Biochemist: The target is a cupin domain-containing protein from Pseudomonadota: MLIESIRALAQFSPDHFTPVTLARTEHSDMKVVGLEAGQAIPVHHPGSDLTMVVIEGEATLVAGDEELAHAGPGAVLHAKAGEARGVHADTRTILVITASPPPTPADHRELAEHFAKGTWR

The starting design is a 79-residue minibinder: HKFIDDLKFQPDVKKDLEAVFDEYESKEKTKASDVSFQIKLLKMIKKNPDKLTKDQFDKLIDFYVDFQEKNPDANILPV

Where do they meet?

Structural biologist: Every structure and change in binding here is computed, not measured. The binder's third and fourth helices sit against a target helix running from about P105 to K117. Helix 3 also reaches the target loop carrying D15, H16 and F17, while the binder's tail extends toward target strand residues P19 and K31. Each trial is compared with the baseline, the best design so far.

Biochemist: Suppose I say F57Y/D62N would impair recognition of the target. True?

Structural biologist: True, predicted recognition is greatly impaired. Both swaps are in helix 4. Binder F57 rests against target E113, A116 and K117, which tyrosine only grazes. Asparagine at 62 reduces a salt bridge with target R109 to a hydrogen bond. Either loss could be responsible.

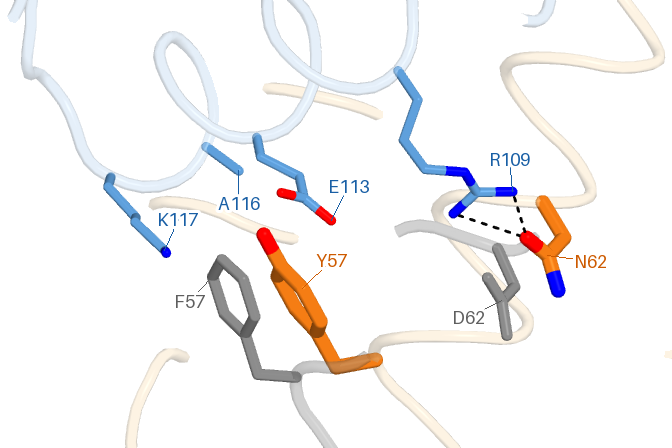
F57Y/D62N beside target R109, E113, A116 and K117, with old side chains gray, new ones orange and target residues blue. The close-ups each come from a single predicted structure, whose polar contacts are dashed; the description keeps to bonds found in a majority of the models.

Biochemist: Would D62P be worth keeping for binding purposes?

Structural biologist: No, predicted binding declines steeply, and the binder has no reliable placement. Proline cannot pair with target R109 as aspartate does, and it lacks a backbone amide hydrogen, so it probably disrupts helix 4 too.

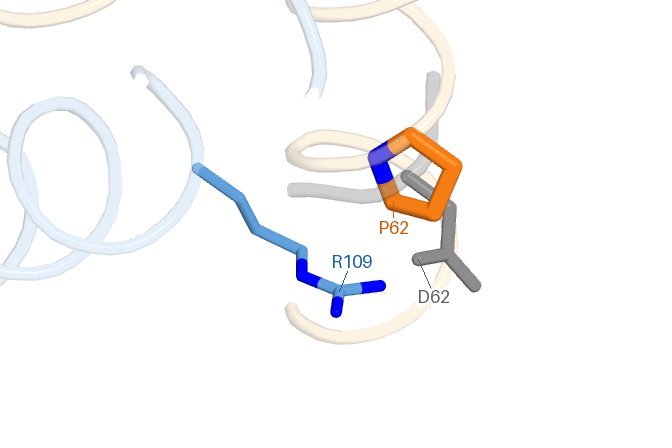
D62P beside target R109.

Biochemist: Would F9L/V65I outcompete the baseline for the target?

Structural biologist: Yes, it is predicted to, and it becomes the baseline. Binder position 65, in helix 4, leans on target R109 before and after, and isoleucine's extra carbon may cover more of that arginine's hydrocarbon stem. Binder loop position 9 has no lasting target contact either way, though an indirect contribution remains possible.

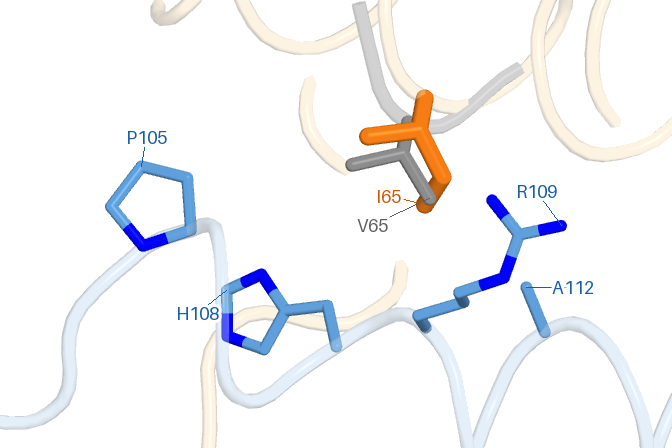
V65I among target P105, H108, R109 and A112.

Biochemist: L42W/V79T would impair recognition. True?

Structural biologist: True, computed recognition is impaired. In helix 3, tryptophan keeps leucine's contact with target F115 and adds A112. At the tail's tip, valine lies against target F17 and I41 and makes a backbone hydrogen bond to H108, whereas polar threonine only brushes the surface. Binder K46 also loses its backbone hydrogen bond to target A116. Crowding at helix 3, a looser tail or both may be at fault.

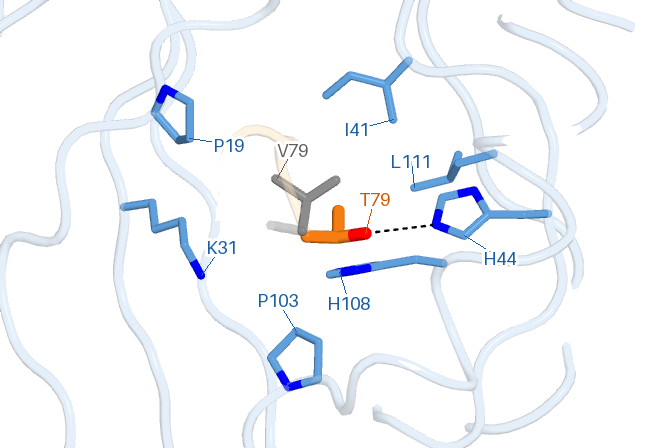
V79T near target K31, I41, H44, P103, H108 and L111.

Biochemist: If I39Y/I61D were adopted, would it be worth keeping?

Structural biologist: No, modelled binding falls sharply, with no dependable pose. Binder I39, in helix 3, touches target D15 and H16, while binder I61, in helix 4, covers target R109, A112 and E113. Aspartate would put a negative charge near that glutamate and tyrosine may crowd the loop, but their effects cannot be separated.

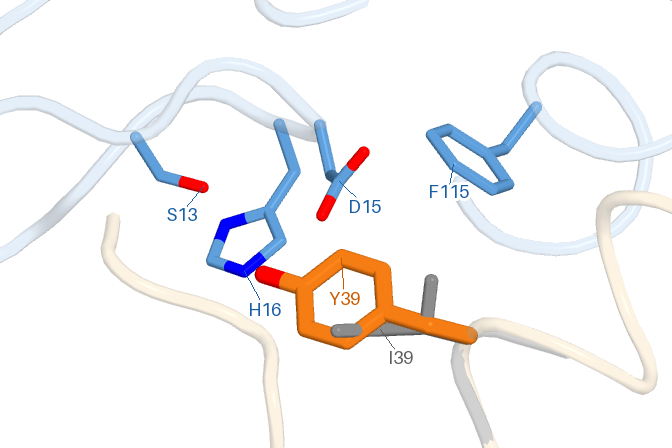
I39Y laid onto the earlier design's pose, near target S13, D15, H16 and F115.

Biochemist: Would D62H/E69S outcompete the baseline?

Structural biologist: No, it is expected to lose. Histidine at 62 gives up the salt bridge and hardly reaches target R109, and serine at 69, further along helix 4, drops the contact with target P105. Binder D58 pairs with the arginine instead, apparently without making up the difference.

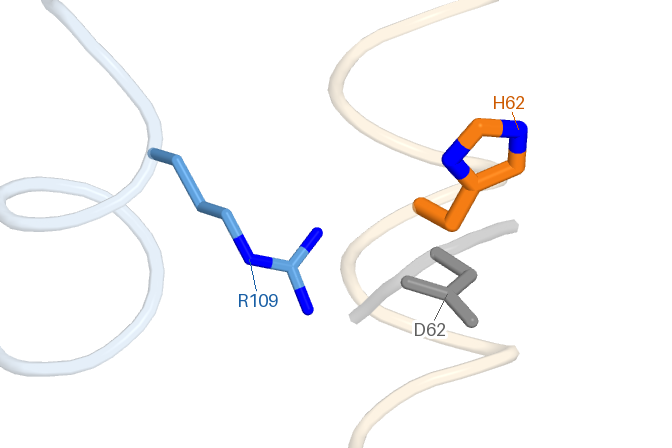
D62H beside target R109.

Biochemist: True or false: K46Y would impair recognition.

Structural biologist: True, and the predicted loss is large. Binder K46, in helix 3, lies against target A116 and G118, bonding backbone to backbone with A116. Tyrosine instead hydrogen-bonds to target H108 and contacts R109, A112 and E113 in a shifted pose. Binder V35 and S36 gain contacts, but binder I39 and K43 lose target D15, and binder I45 loses target A116. The ring seems to suit the original arrangement poorly.

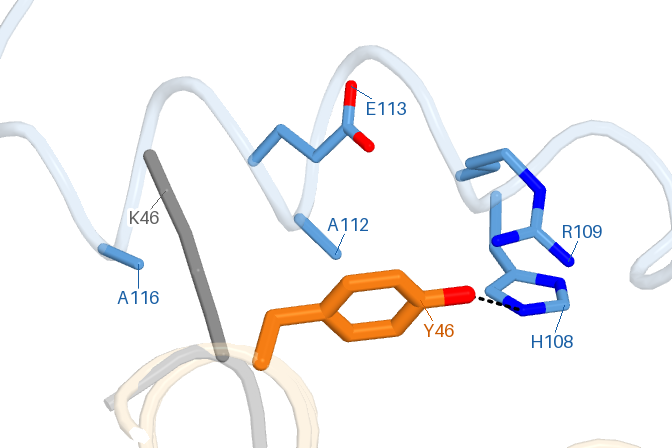
K46Y with the old binder laid onto the new pose, near target H108, R109, A112, E113 and A116.

Biochemist: Would D62E/L77I be worth keeping?

Structural biologist: No, predicted binding declines. Glutamate preserves the salt bridge to target R109. In the tail, isoleucine keeps target H108 and L111 but loses leucine's contacts with F17 and A112. Branching nearer the backbone may shorten its reach, although the longer acid at 62 could also carry a cost.

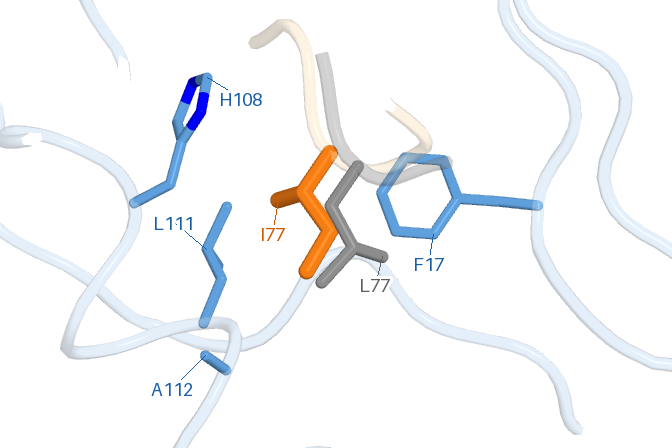
L77I among target F17, H108, L111 and A112.

Biochemist: Would E69M outcompete the baseline?

Structural biologist: Plausibly not; the predictions look evenly matched. Methionine rests on target P105 just as glutamate does, suggesting that this contact needs no charge. Binder P78 gains a backbone hydrogen bond to target K31, to no evident benefit, and the baseline stays.

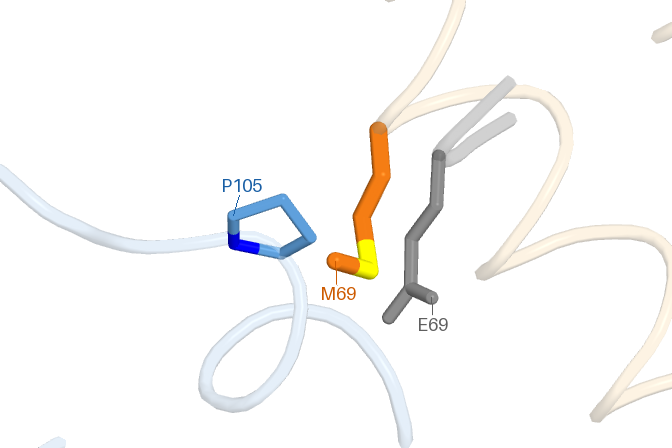
E69M beside target P105.

Biochemist: K46M/V79W would impair recognition. Is that so?

Structural biologist: Yes, computed recognition suffers badly, and no trustworthy pose emerges. Methionine removes the charge beside target A116 and G118, and tryptophan needs much more room than valine occupies by target F17 and I41. Without new contacts to read, the cause stays uncertain.

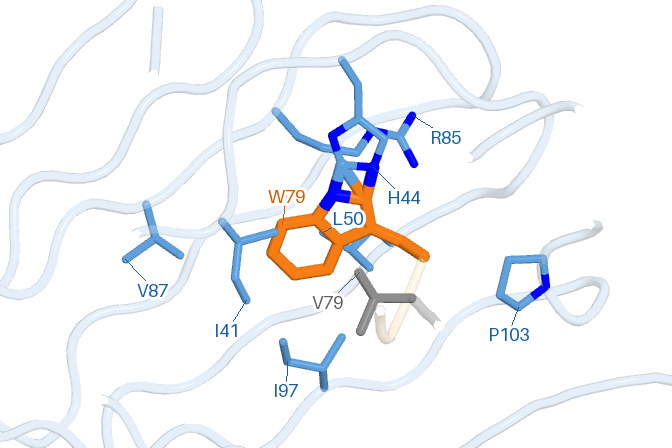
V79W near target I41, H44, L50, R85, V87, I97 and P103.

Biochemist: If I39V/F57D were adopted, would it be worth keeping?

Structural biologist: No, predicted binding drops heavily, leaving the pose unresolved. Valine offers less surface to target D15 and H16. Aspartate replaces the ring lying across target E113, A116 and K117 with a short acid that E113 might repel. Both could contribute.

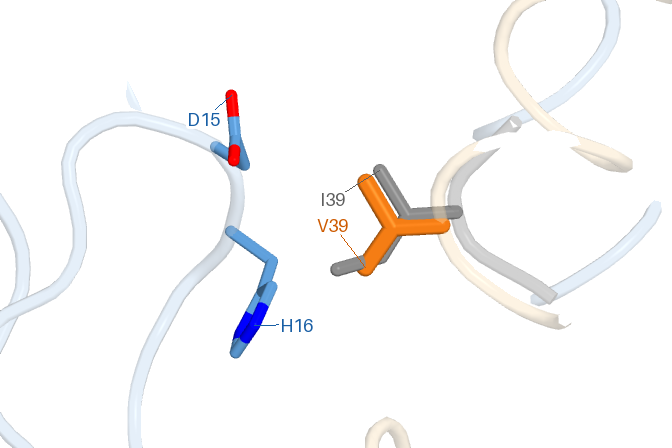
I39V beside target D15 and H16.

Biochemist: Would F57V/Y64P outcompete the baseline?

Structural biologist: No, it is predicted to lose by a wide margin, with no settled placement. Helix 4 gives up two rings, the one at 57 and the one at 64 that touches target A112. Lost packing, a helix bent by proline or both could explain it.

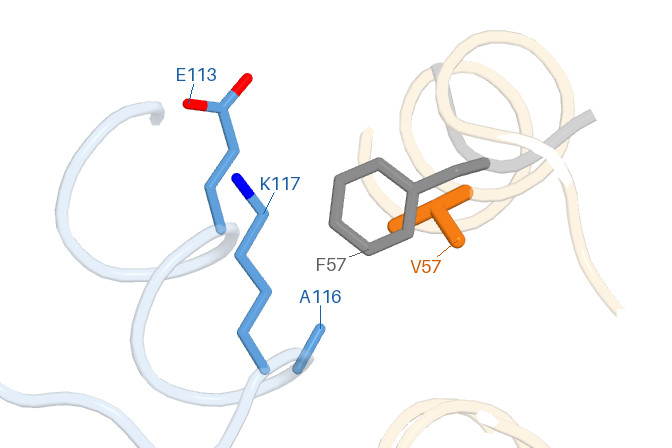
F57V laid onto the earlier design's pose, beside target E113, A116 and K117.

Biochemist: I45R would impair recognition. True?

Structural biologist: True, modelled recognition is far weaker, and the binder's position becomes uncertain. Binder I45, in helix 3, meets the methyl group of target A116. That small nonpolar spot probably cannot accommodate a long, charged arginine.

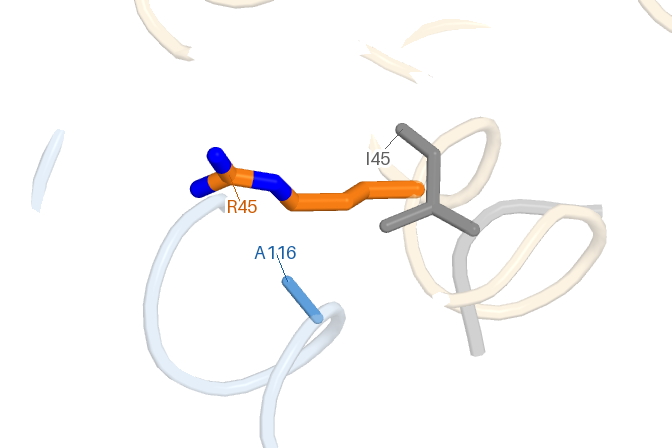
I45R beside target A116.

Biochemist: Would V79F be worth keeping?

Structural biologist: No, predicted binding declines. Phenylalanine settles on target P103 and L111, abandoning valine's contacts with F17 and I41 and its backbone bond to H108. Binder N75 also loses target H108, and binder L77 loses target F17, so the larger group appears to pull the tail out of place.

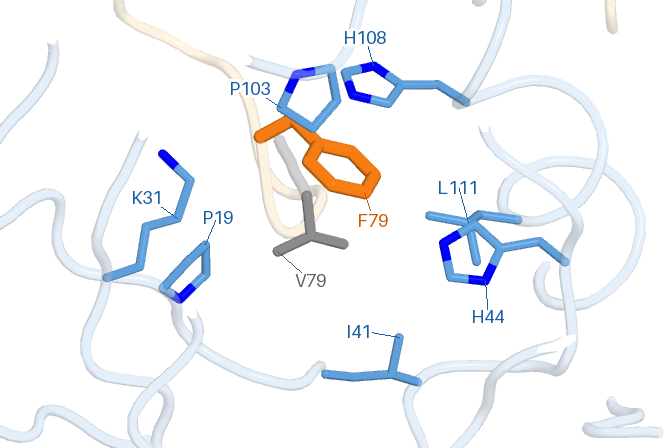
V79F near target I41, P103, H108 and L111.

Biochemist: Would I45V/I61M outcompete the baseline?

Structural biologist: Plausibly not; they come out about even in the predictions, so the baseline stands. Valine still touches target A116. Methionine keeps target A112 and E113 and trades R109 for A116. Together these swaps seem tolerable, perhaps because both stay nonpolar.

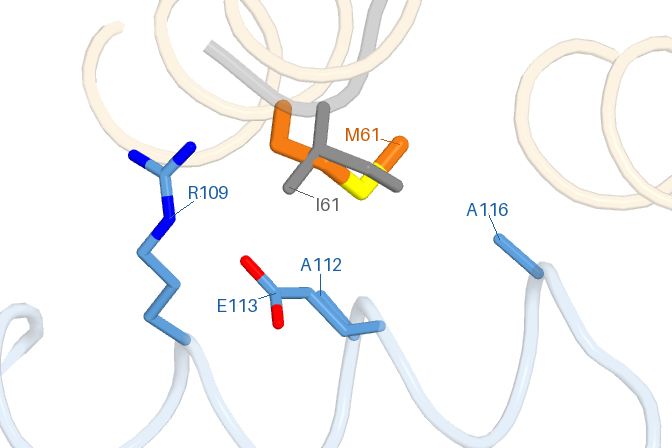
I61M among target R109, A112, E113 and A116.

Biochemist: P78A would impair recognition. True?

Structural biologist: Not true; predicted recognition improves, and P78A joins the baseline. Proline in the binder's tail rests on target P19, whereas alanine only skims target P19, K31 and H108. The contacts do not explain the gain. Removing proline's backbone constraint may let the tail settle more comfortably.

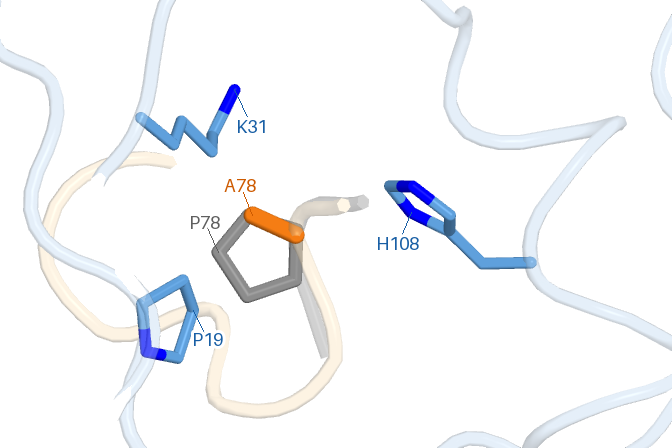
P78A near target P19, K31 and H108.

Biochemist: If K46V/A78N were adopted, would it be worth keeping?

Structural biologist: No, computed binding declines greatly. Valine at 46 still touches target A116 but loses the backbone hydrogen bond to it and the contact with G118. Asparagine at 78, like alanine, makes only glancing contacts. That points toward position 46, though this trial does not isolate it.

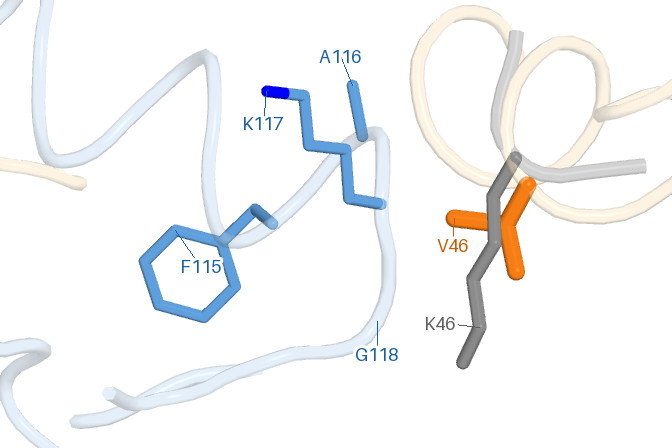
K46V beside target F115, A116, K117 and G118.

Biochemist: Would K43T/A78Y outcompete the baseline?

Structural biologist: Plausibly not; predicted binding is about level, and neither swap is kept. Threonine in helix 3 loses lysine's salt bridge to target D15, and binder L77 loses its backbone bond to target H108. Tyrosine reaches much further than alanine, hydrogen-bonding to target R24 and D29 and lying against K31, P103 and H108. The gains and losses may cancel.

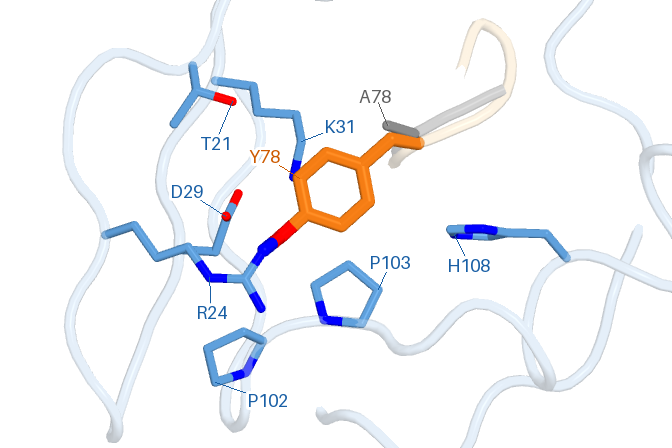
A78Y among target R24, D29, K31, P103 and H108.

Biochemist: Y64F/L77F would impair recognition. True?

Structural biologist: Not true; recognition is predicted to improve, and both swaps are kept. Binder position 64 sheds its hydroxyl and still touches target A112. At 77, phenylalanine contacts target F17, H108, L111 and A112 as leucine does, though the backbone bond to H108 disappears and binder V79 leaves target I41. The ring may fill this largely nonpolar patch better, but either swap could supply the gain.

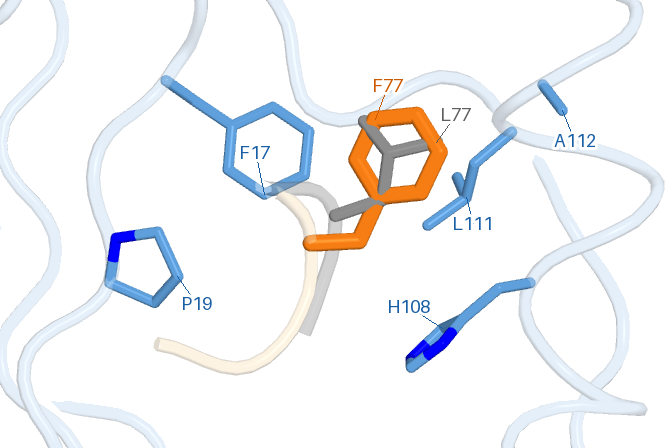
L77F among target F17, P19, H108, L111 and A112.

Biochemist: Which design is best overall?

Structural biologist: The one carrying F9L/Y64F/V65I/L77F/P78A, which has a confidently modelled interface and is predicted to bind far better than the start: HKFIDDLKLQPDVKKDLEAVFDEYESKEKTKASDVSFQIKLLKMIKKNPDKLTKDQFDKLIDFFIDFQEKNPDANIFAV

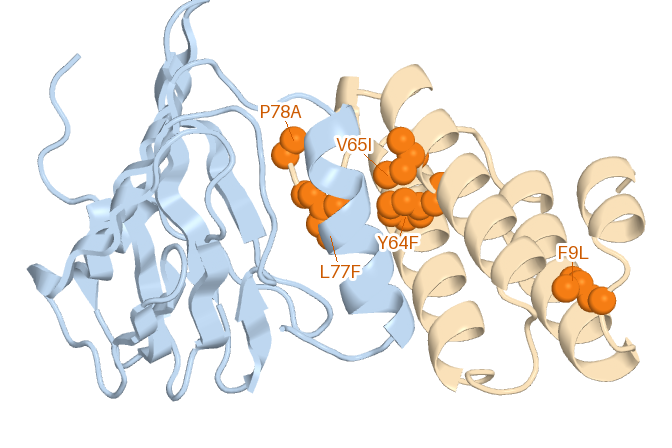
The whole final complex, with the target pale blue, the binder pale orange and side chains that differ from the start as orange spheres.

Biochemist: So what does this target want from a binder?

Structural biologist: The predictions favor a nonpolar face against the target helix around A112 and A116. On the binder, that means aliphatic side chains at 42, 45, 61 and 65, and phenylalanine at 57, 64 and 77. Around that core, they favor binder D62 paired with target R109, binder K46 with its backbone bonded to target A116, and binder I39 against the target loop. In the tail, they prefer alanine to proline at 78, and compact valine at 79. Position 69 accepts methionine, and the salt bridge from binder K43 may be expendable when contacts are gained elsewhere.

Many of these preferences rest on paired swaps, so they are tentative. The clearest things to avoid, each predicted to weaken binding on its own, are arginine at 45, tyrosine at 46, proline within the helix at 62 and phenylalanine at 79.